# Fitting an antibody to a helical face of S-adenosylmethionine decarboxylase

A tyrosine stood out from a helix at the center of this site, offering an aromatic ring amid acidic and basic side chains. The target was the S-adenosylmethionine decarboxylase proenzyme from the Microgenomates group, possibly a single domain of it, and the binder was an antibody Fv. All structures and outcomes here were predicted by computation, and none was checked by experiment.

Target sequence: MNNSNIELFGLHLMFDGYNCDPGKLDDREYVFNVIDGLREHIGMTELTKPVVVKALGNDHHDPGGLSGFVIIKESHISVHTFVKRKFVTADVYSCKQFDTNSVTNYLKKAFATEDADIFIQKRGLRYPKENLI

Starting antibody: VH: DVQLQESGPSLVKPSQTLSLTCSVTGDVDNDEHWSWIRKFPGNRLEYMGYVDHDGDTLYNPSLKSRISITRDTSKNQYYLDLNSVTTEDTATYYCANKDLNYWGQGTLVTVSA VL: DIVLTQSPATLSVTPGNSVSLSCRASQSVSKFLHWYQQKSHESPRLLIKFLSFLESGIPSRFSGSGSGTDFTLSINSVETEDFGMYFCQQDWLRLRTFGGGTKLEIK

Numbering runs sequentially along each chain rather than following an antibody scheme. Antibody residues are marked heavy or light, and unmarked residues belong to the target. Each round altered the best design so far, called the incumbent.

## The helix bearing Tyr30

Round 1 made light p.Lys31Arg in CDR-L1, where the lysine had rested against Asn33 and formed a salt bridge with Asp36. The modeled complex suggested tighter binding, and this variant became the incumbent. Arginine kept those contacts, added a hydrogen bond to Asn33, packed against Asp36 and reached Glu40 for another salt bridge. Its broad guanidinium group probably suited acids on successive helical turns, despite the nearby positive charge of Arg39.

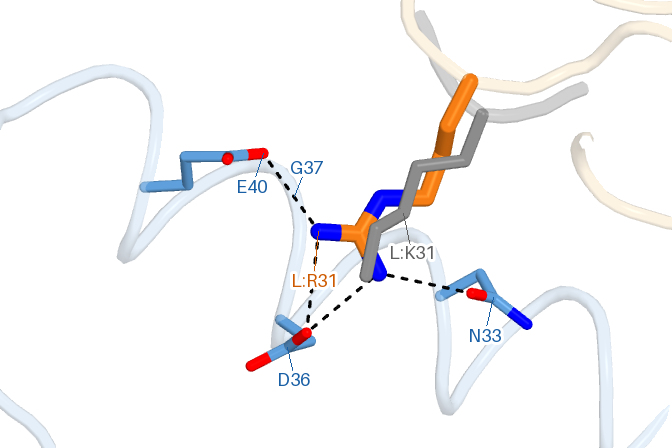
Light p.Lys31Arg beside Asn33, Asp36, Gly37 and Glu40, with the old side chain gray, the new one orange and target residues blue. Each close-up shows one of several predicted models, with close polar atoms joined by dashes; some don't hold up in repeat predictions, and the text doesn't count them.

Round 2 combined heavy p.Asp31Glu + light p.Phe32Tyr. The CDR-H1 aspartate had packed and formed a salt bridge with Lys84, while the CDR-L1 phenylalanine had lain against Tyr30, Asn33 and Val34. The variant was dropped, with far weaker predicted binding. The glutamate found no stable partner, and heavy Tyr50 lost its hydrogen bond to Asp21. The new tyrosine kept the packing and hydrogen-bonded to the backbone of Asn33 and Val34. Losing the Lys84 bridge or crowding a hydroxyl against the helix could have been responsible.

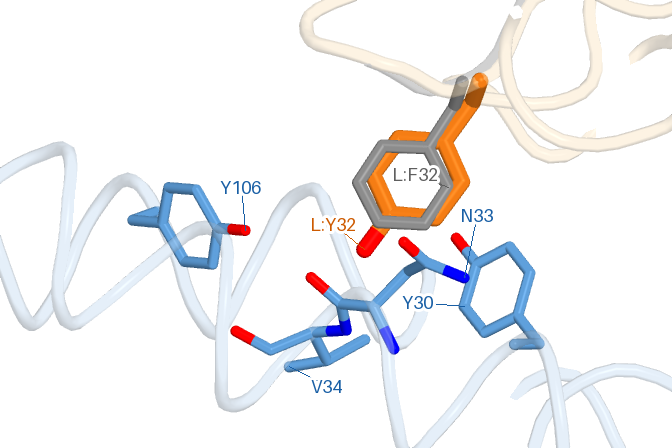
Light p.Phe32Tyr with Tyr30, Asn33, Val34 and Tyr106.

Round 3 tested light p.Asp91Ala in CDR-L3. The aspartate had packed against Tyr30, and its backbone had hydrogen-bonded to Lys24 and Tyr30. The variant behaved as a severely compromised binder in the model and was discarded. Alanine retained only the bond to Lys24, while heavy Tyr50 let go of Asp21 and heavy Lys98 stopped packing on Asp26. The aspartate may have held this loop against Tyr30 in a way that also positioned the heavy chain.

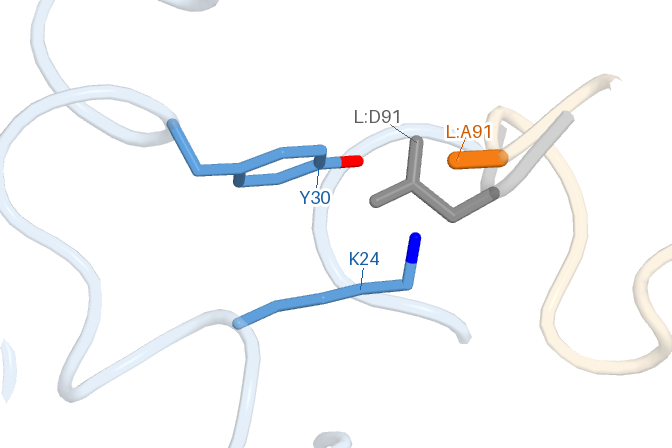
Light p.Asp91Ala with Lys24 and Tyr30.

## The Lys109 edge, Gly23 and the acidic patch

Round 4 introduced light p.Leu93Thr, replacing a CDR-L3 leucine that had leaned on Lys109. Following this change, predicted binding was essentially unaltered, so the incumbent stayed. Threonine left Lys109 and only grazed Lys24, suggesting that the leucine's packing had been worth little.

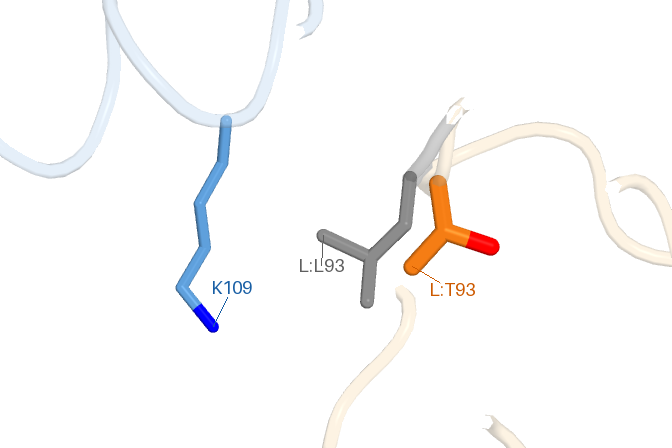
Light p.Leu93Thr with Lys109.

Round 5 paired light p.Lys49His + light p.Leu93Met. The framework lysine had packed against Glu29 and formed a salt bridge with it, and the leucine had contacted Lys109. The expected effect on affinity was strongly detrimental, and the pair was rejected. The antibody adopted a different pose, with histidine scarcely reaching Tyr30 and methionine scarcely reaching Lys109. Since the leucine had seemed dispensable, the lost salt bridge was the likelier cause, although this round could not separate the changes.

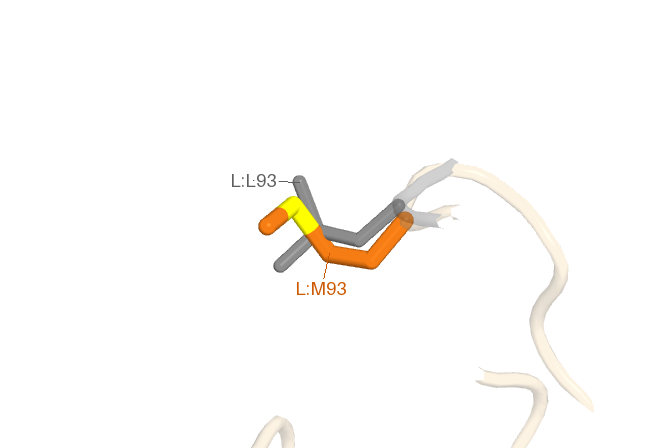
Light p.Leu93Met, with the old binder laid onto the new pose and no target residue near enough to draw.

Round 6 brought heavy p.His33Met + light p.Leu93Gly. The CDR-H1 histidine had packed on Gly23 and hydrogen-bonded to its backbone, while the leucine again started against Lys109. With both changes, the antibody was predicted to bind more readily and became the new incumbent. Methionine covered Gly23 without the hydrogen bond, and glycine merely brushed Lys24. Light Arg94 lost its contacts with Asn19 and Asp21. These contacts did not explain the gain. A flexible nonpolar side chain over Gly23 or a more pliable CDR-L3 might have helped, but neither change was tested alone.

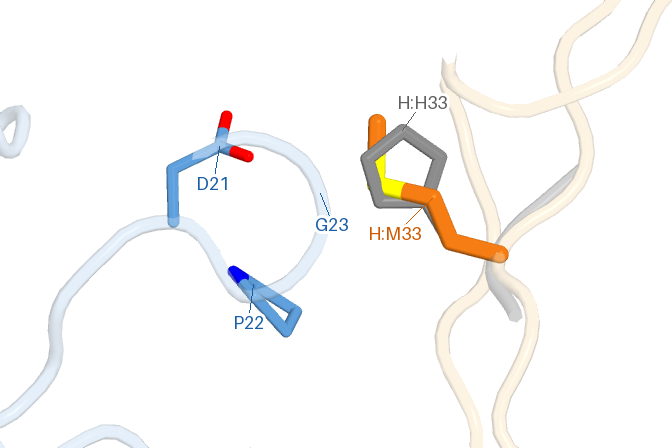
Heavy p.His33Met with Asp21, Pro22 and Gly23.

Round 7 made light p.Lys49Tyr, replacing the framework lysine that bridged to Glu29. The modeled complex indicated much looser binding, and the incumbent stood. Tyrosine hardly met Glu29. Across the interface, heavy Asp52 lost its bridge to Lys86, and heavy His53 lost its hold on Pro22 and the Lys84 backbone. Together with round 5, this suggested that a positive charge facing Glu29 helped seat the whole antibody.

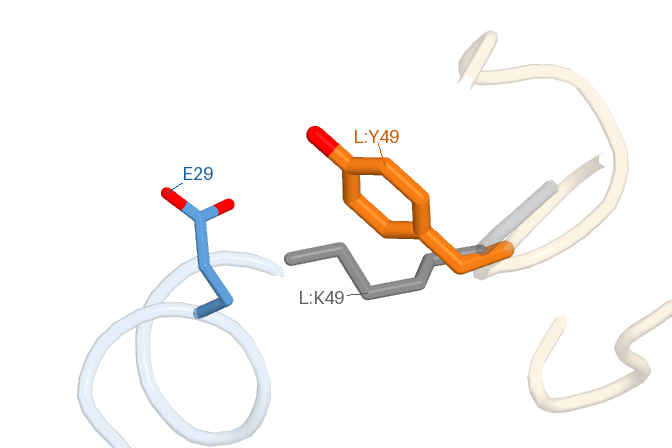
Light p.Lys49Tyr with Glu29.

Round 8 combined heavy p.Asp99Glu + light p.Phe32Trp. The CDR-H3 aspartate had sat near the like charge of Asp27, and the phenylalanine had covered Tyr30, Asn33 and Val34. This variant was dropped too, its predicted binding being weaker. Glutamate remained close to Asp27. Tryptophan kept the ring's contacts and extended to Tyr106, but light Asp91 no longer packed on Tyr30. The larger ring may have displaced that neighbor, though the glutamate could also have contributed.

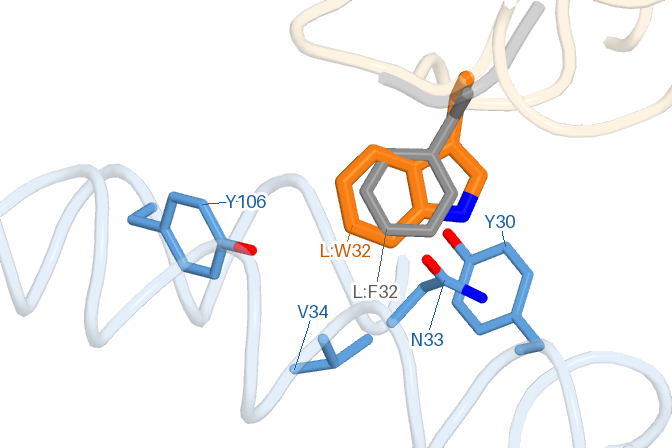
Light p.Phe32Trp with Tyr30, Asn33, Val34 and Tyr106.

## The heavy-chain loops, from Lys86 to Asp27

Round 9 tested heavy p.His53Phe + light p.Glu55Val. The CDR-H2 histidine had packed against Pro22, Lys84 and Lys86 and hydrogen-bonded to the Lys84 backbone. The CDR-L2 glutamate had no lasting target contact. In the model, the variant behaved much like the incumbent and was not adopted. Phenylalanine preserved the packing without the hydrogen bond, valine found no partner, and heavy Lys98 stopped packing on Asp26. Either ring appeared able to fill the space.

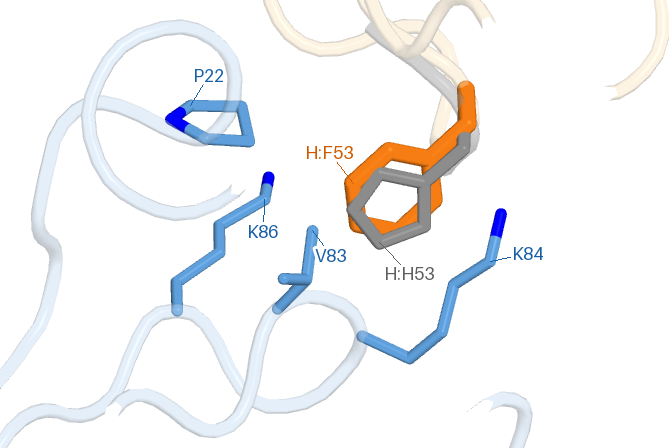
Heavy p.His53Phe with Pro22, Val83, Lys84 and Lys86.

Round 10 applied heavy p.His53Phe alone, to the same histidine lying among Pro22, Lys84 and Lys86. After this change, predicted binding was about the same, and the incumbent remained. Phenylalanine also reached Val83 and heavy Met33 picked up Pro22, while the Lys84 hydrogen bond and heavy Lys98's packing on Asp26 disappeared. Gains and losses may have balanced, and light p.Glu55Val had apparently mattered little.

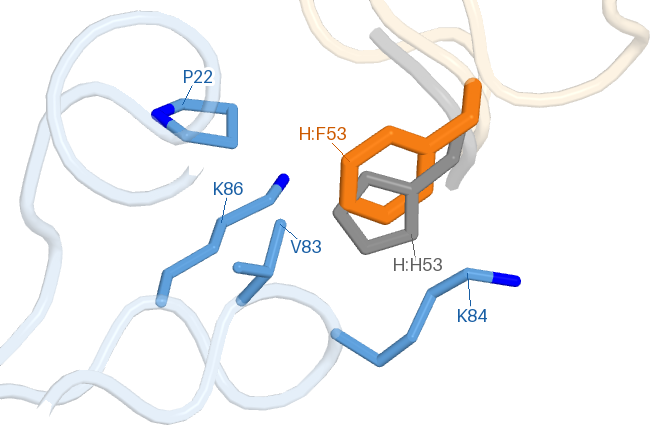
Heavy p.His53Phe as a single change, with Pro22, Val83, Lys84 and Lys86.

Round 11 reversed a charge with heavy p.Asp99Lys, where the aspartate had faced Asp27. No appreciable effect on affinity was expected, and the change was not kept. Lysine packed on Asp27 and formed a salt bridge with Glu29, but heavy His53 lost its contacts with Pro22, Lys86 and the Lys84 backbone. A better local charge match may have been offset by poorer seating elsewhere.

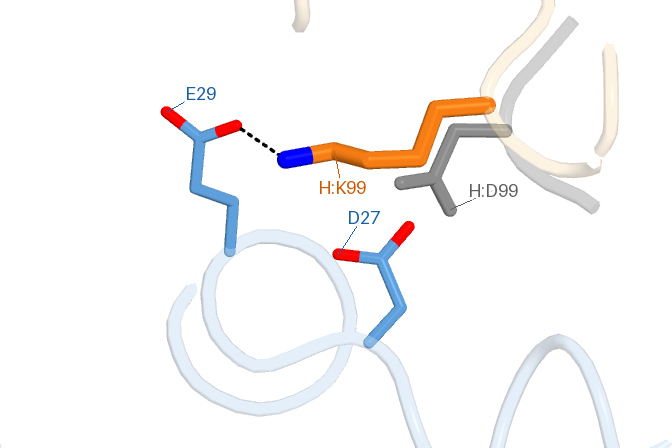
Heavy p.Asp99Lys with Asp27 and Glu29.

## Around Tyr30, Ala112 and Pro22

Round 12 joined light p.Phe50Leu + light p.Asp91His. The CDR-L2 phenylalanine had spanned Glu29, Tyr30 and Asn33, and the aspartate had packed on Tyr30, with backbone bonds to it and Lys24. So changed, the antibody was predicted to bind less readily and was set aside. Leucine no longer reached Asn33. Histidine packed on Lys24 and Tyr30 but, like alanine earlier, lost the hydrogen bond to Tyr30. Either loss might have outweighed a new salt bridge between light Lys49 and Asp27.

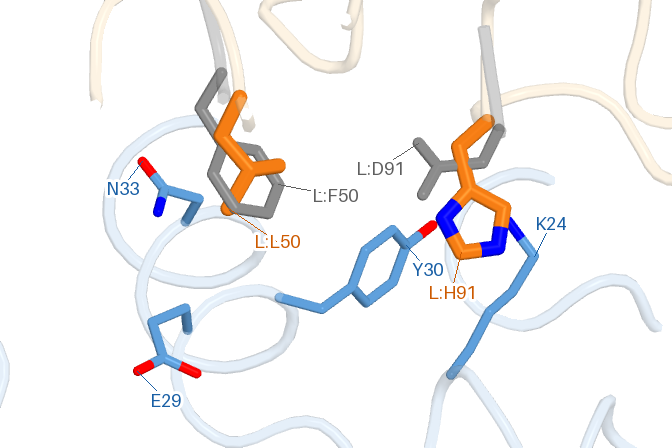
Light p.Phe50Leu + light p.Asp91His with Lys24, Glu29, Tyr30 and Asn33.

Round 13 made light p.Phe53Thr + light p.Arg94Asn. The CDR-L2 phenylalanine had only skimmed Asn33, whereas the CDR-L3 arginine had packed on Ala112 and hydrogen-bonded to its backbone. The modeled complex suggested no real difference in binding, so the incumbent was retained. Threonine just reached Glu29, and asparagine grazed Ala112 and Thr113. Heavy His53 loosened as in round 11, while heavy Met33 and heavy Tyr50 gained packing on Pro22. Both replaced residues seemed peripheral, unless that packing compensated.

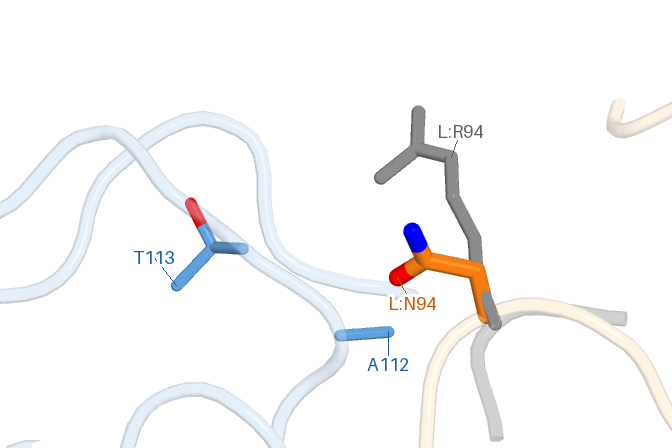
Light p.Arg94Asn with Ala112 and Thr113.

Round 14 combined heavy p.Met33Pro + heavy p.Lys98Val. The methionine had covered Gly23, and the CDR-H3 lysine had packed on Gly23 and Asp26. The variant brought neither gain nor loss in predicted binding and was not carried forward. Proline contacted Pro22 and Gly23, while valine made only glancing contact with Gly23. Light Arg94 regained Asn19 and Asp21, including a salt bridge to the latter, perhaps making up for the lost lysine.

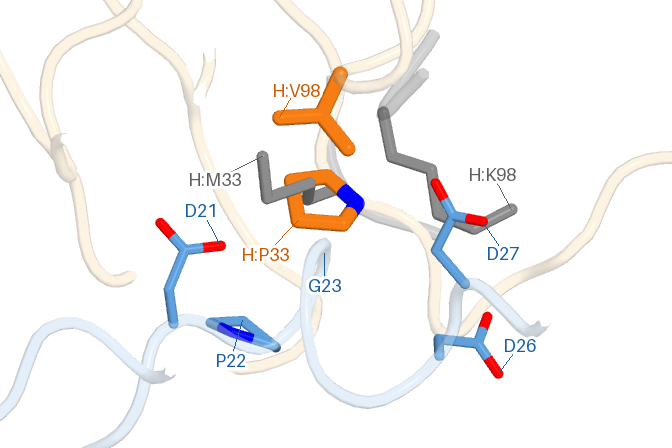
Heavy p.Met33Pro + heavy p.Lys98Val with Asp21, Pro22, Gly23, Asp26 and Asp27.

## The whole interface

The best design was the round 6 incumbent, carrying light p.Lys31Arg + heavy p.His33Met + light p.Leu93Gly. Its interface was modeled with confidence, and it was predicted to bind far better than the starting antibody.

Final antibody: VH: DVQLQESGPSLVKPSQTLSLTCSVTGDVDNDEMWSWIRKFPGNRLEYMGYVDHDGDTLYNPSLKSRISITRDTSKNQYYLDLNSVTTEDTATYYCANKDLNYWGQGTLVTVSA VL: DIVLTQSPATLSVTPGNSVSLSCRASQSVSRFLHWYQQKSHESPRLLIKFLSFLESGIPSRFSGSGSGTDFTLSINSVETEDFGMYFCQQDWGRLRTFGGGTKLEIK

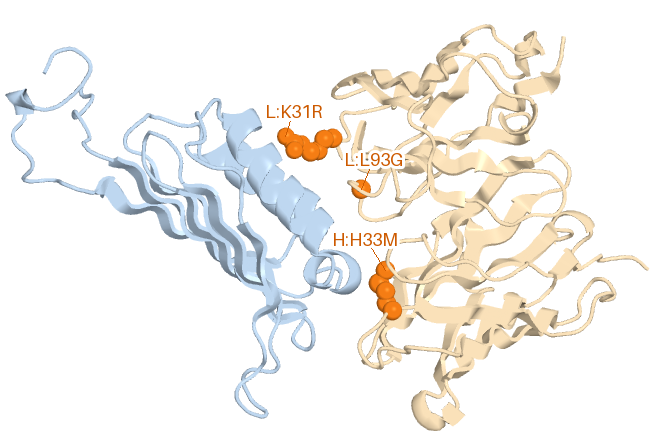
The final complex, with the target pale blue, the antibody pale orange and side chains that differ from the start as orange spheres.

The predictions favored a light chain matched closely to the Tyr30 helix: arginine at light 31 for Asp36 and Glu40, lysine at light 49 for Glu29, and aspartate at light 91 against Tyr30. They also favored retaining phenylalanines at light 32 and 50 and aspartate at heavy 31, although these were only changed in pairs. Heavy Asp52, Asp54 and Asp56 around Lys86, light Trp92 against Tyr106, Lys109 and Ala110, and light Arg96 at Asp21 completed the interface but were never varied.

Methionine at heavy 33 was favored together with glycine at light 93, while heavy 53 accepted either ring, and heavy 98 and light 53, 55 and 94 appeared tolerant. The models argued against removing the charge at light 49, replacing light Asp91 and, less certainly, enlarging the ring at light 32. New contacts did not assure better predicted binding when the antibody lost its fit elsewhere.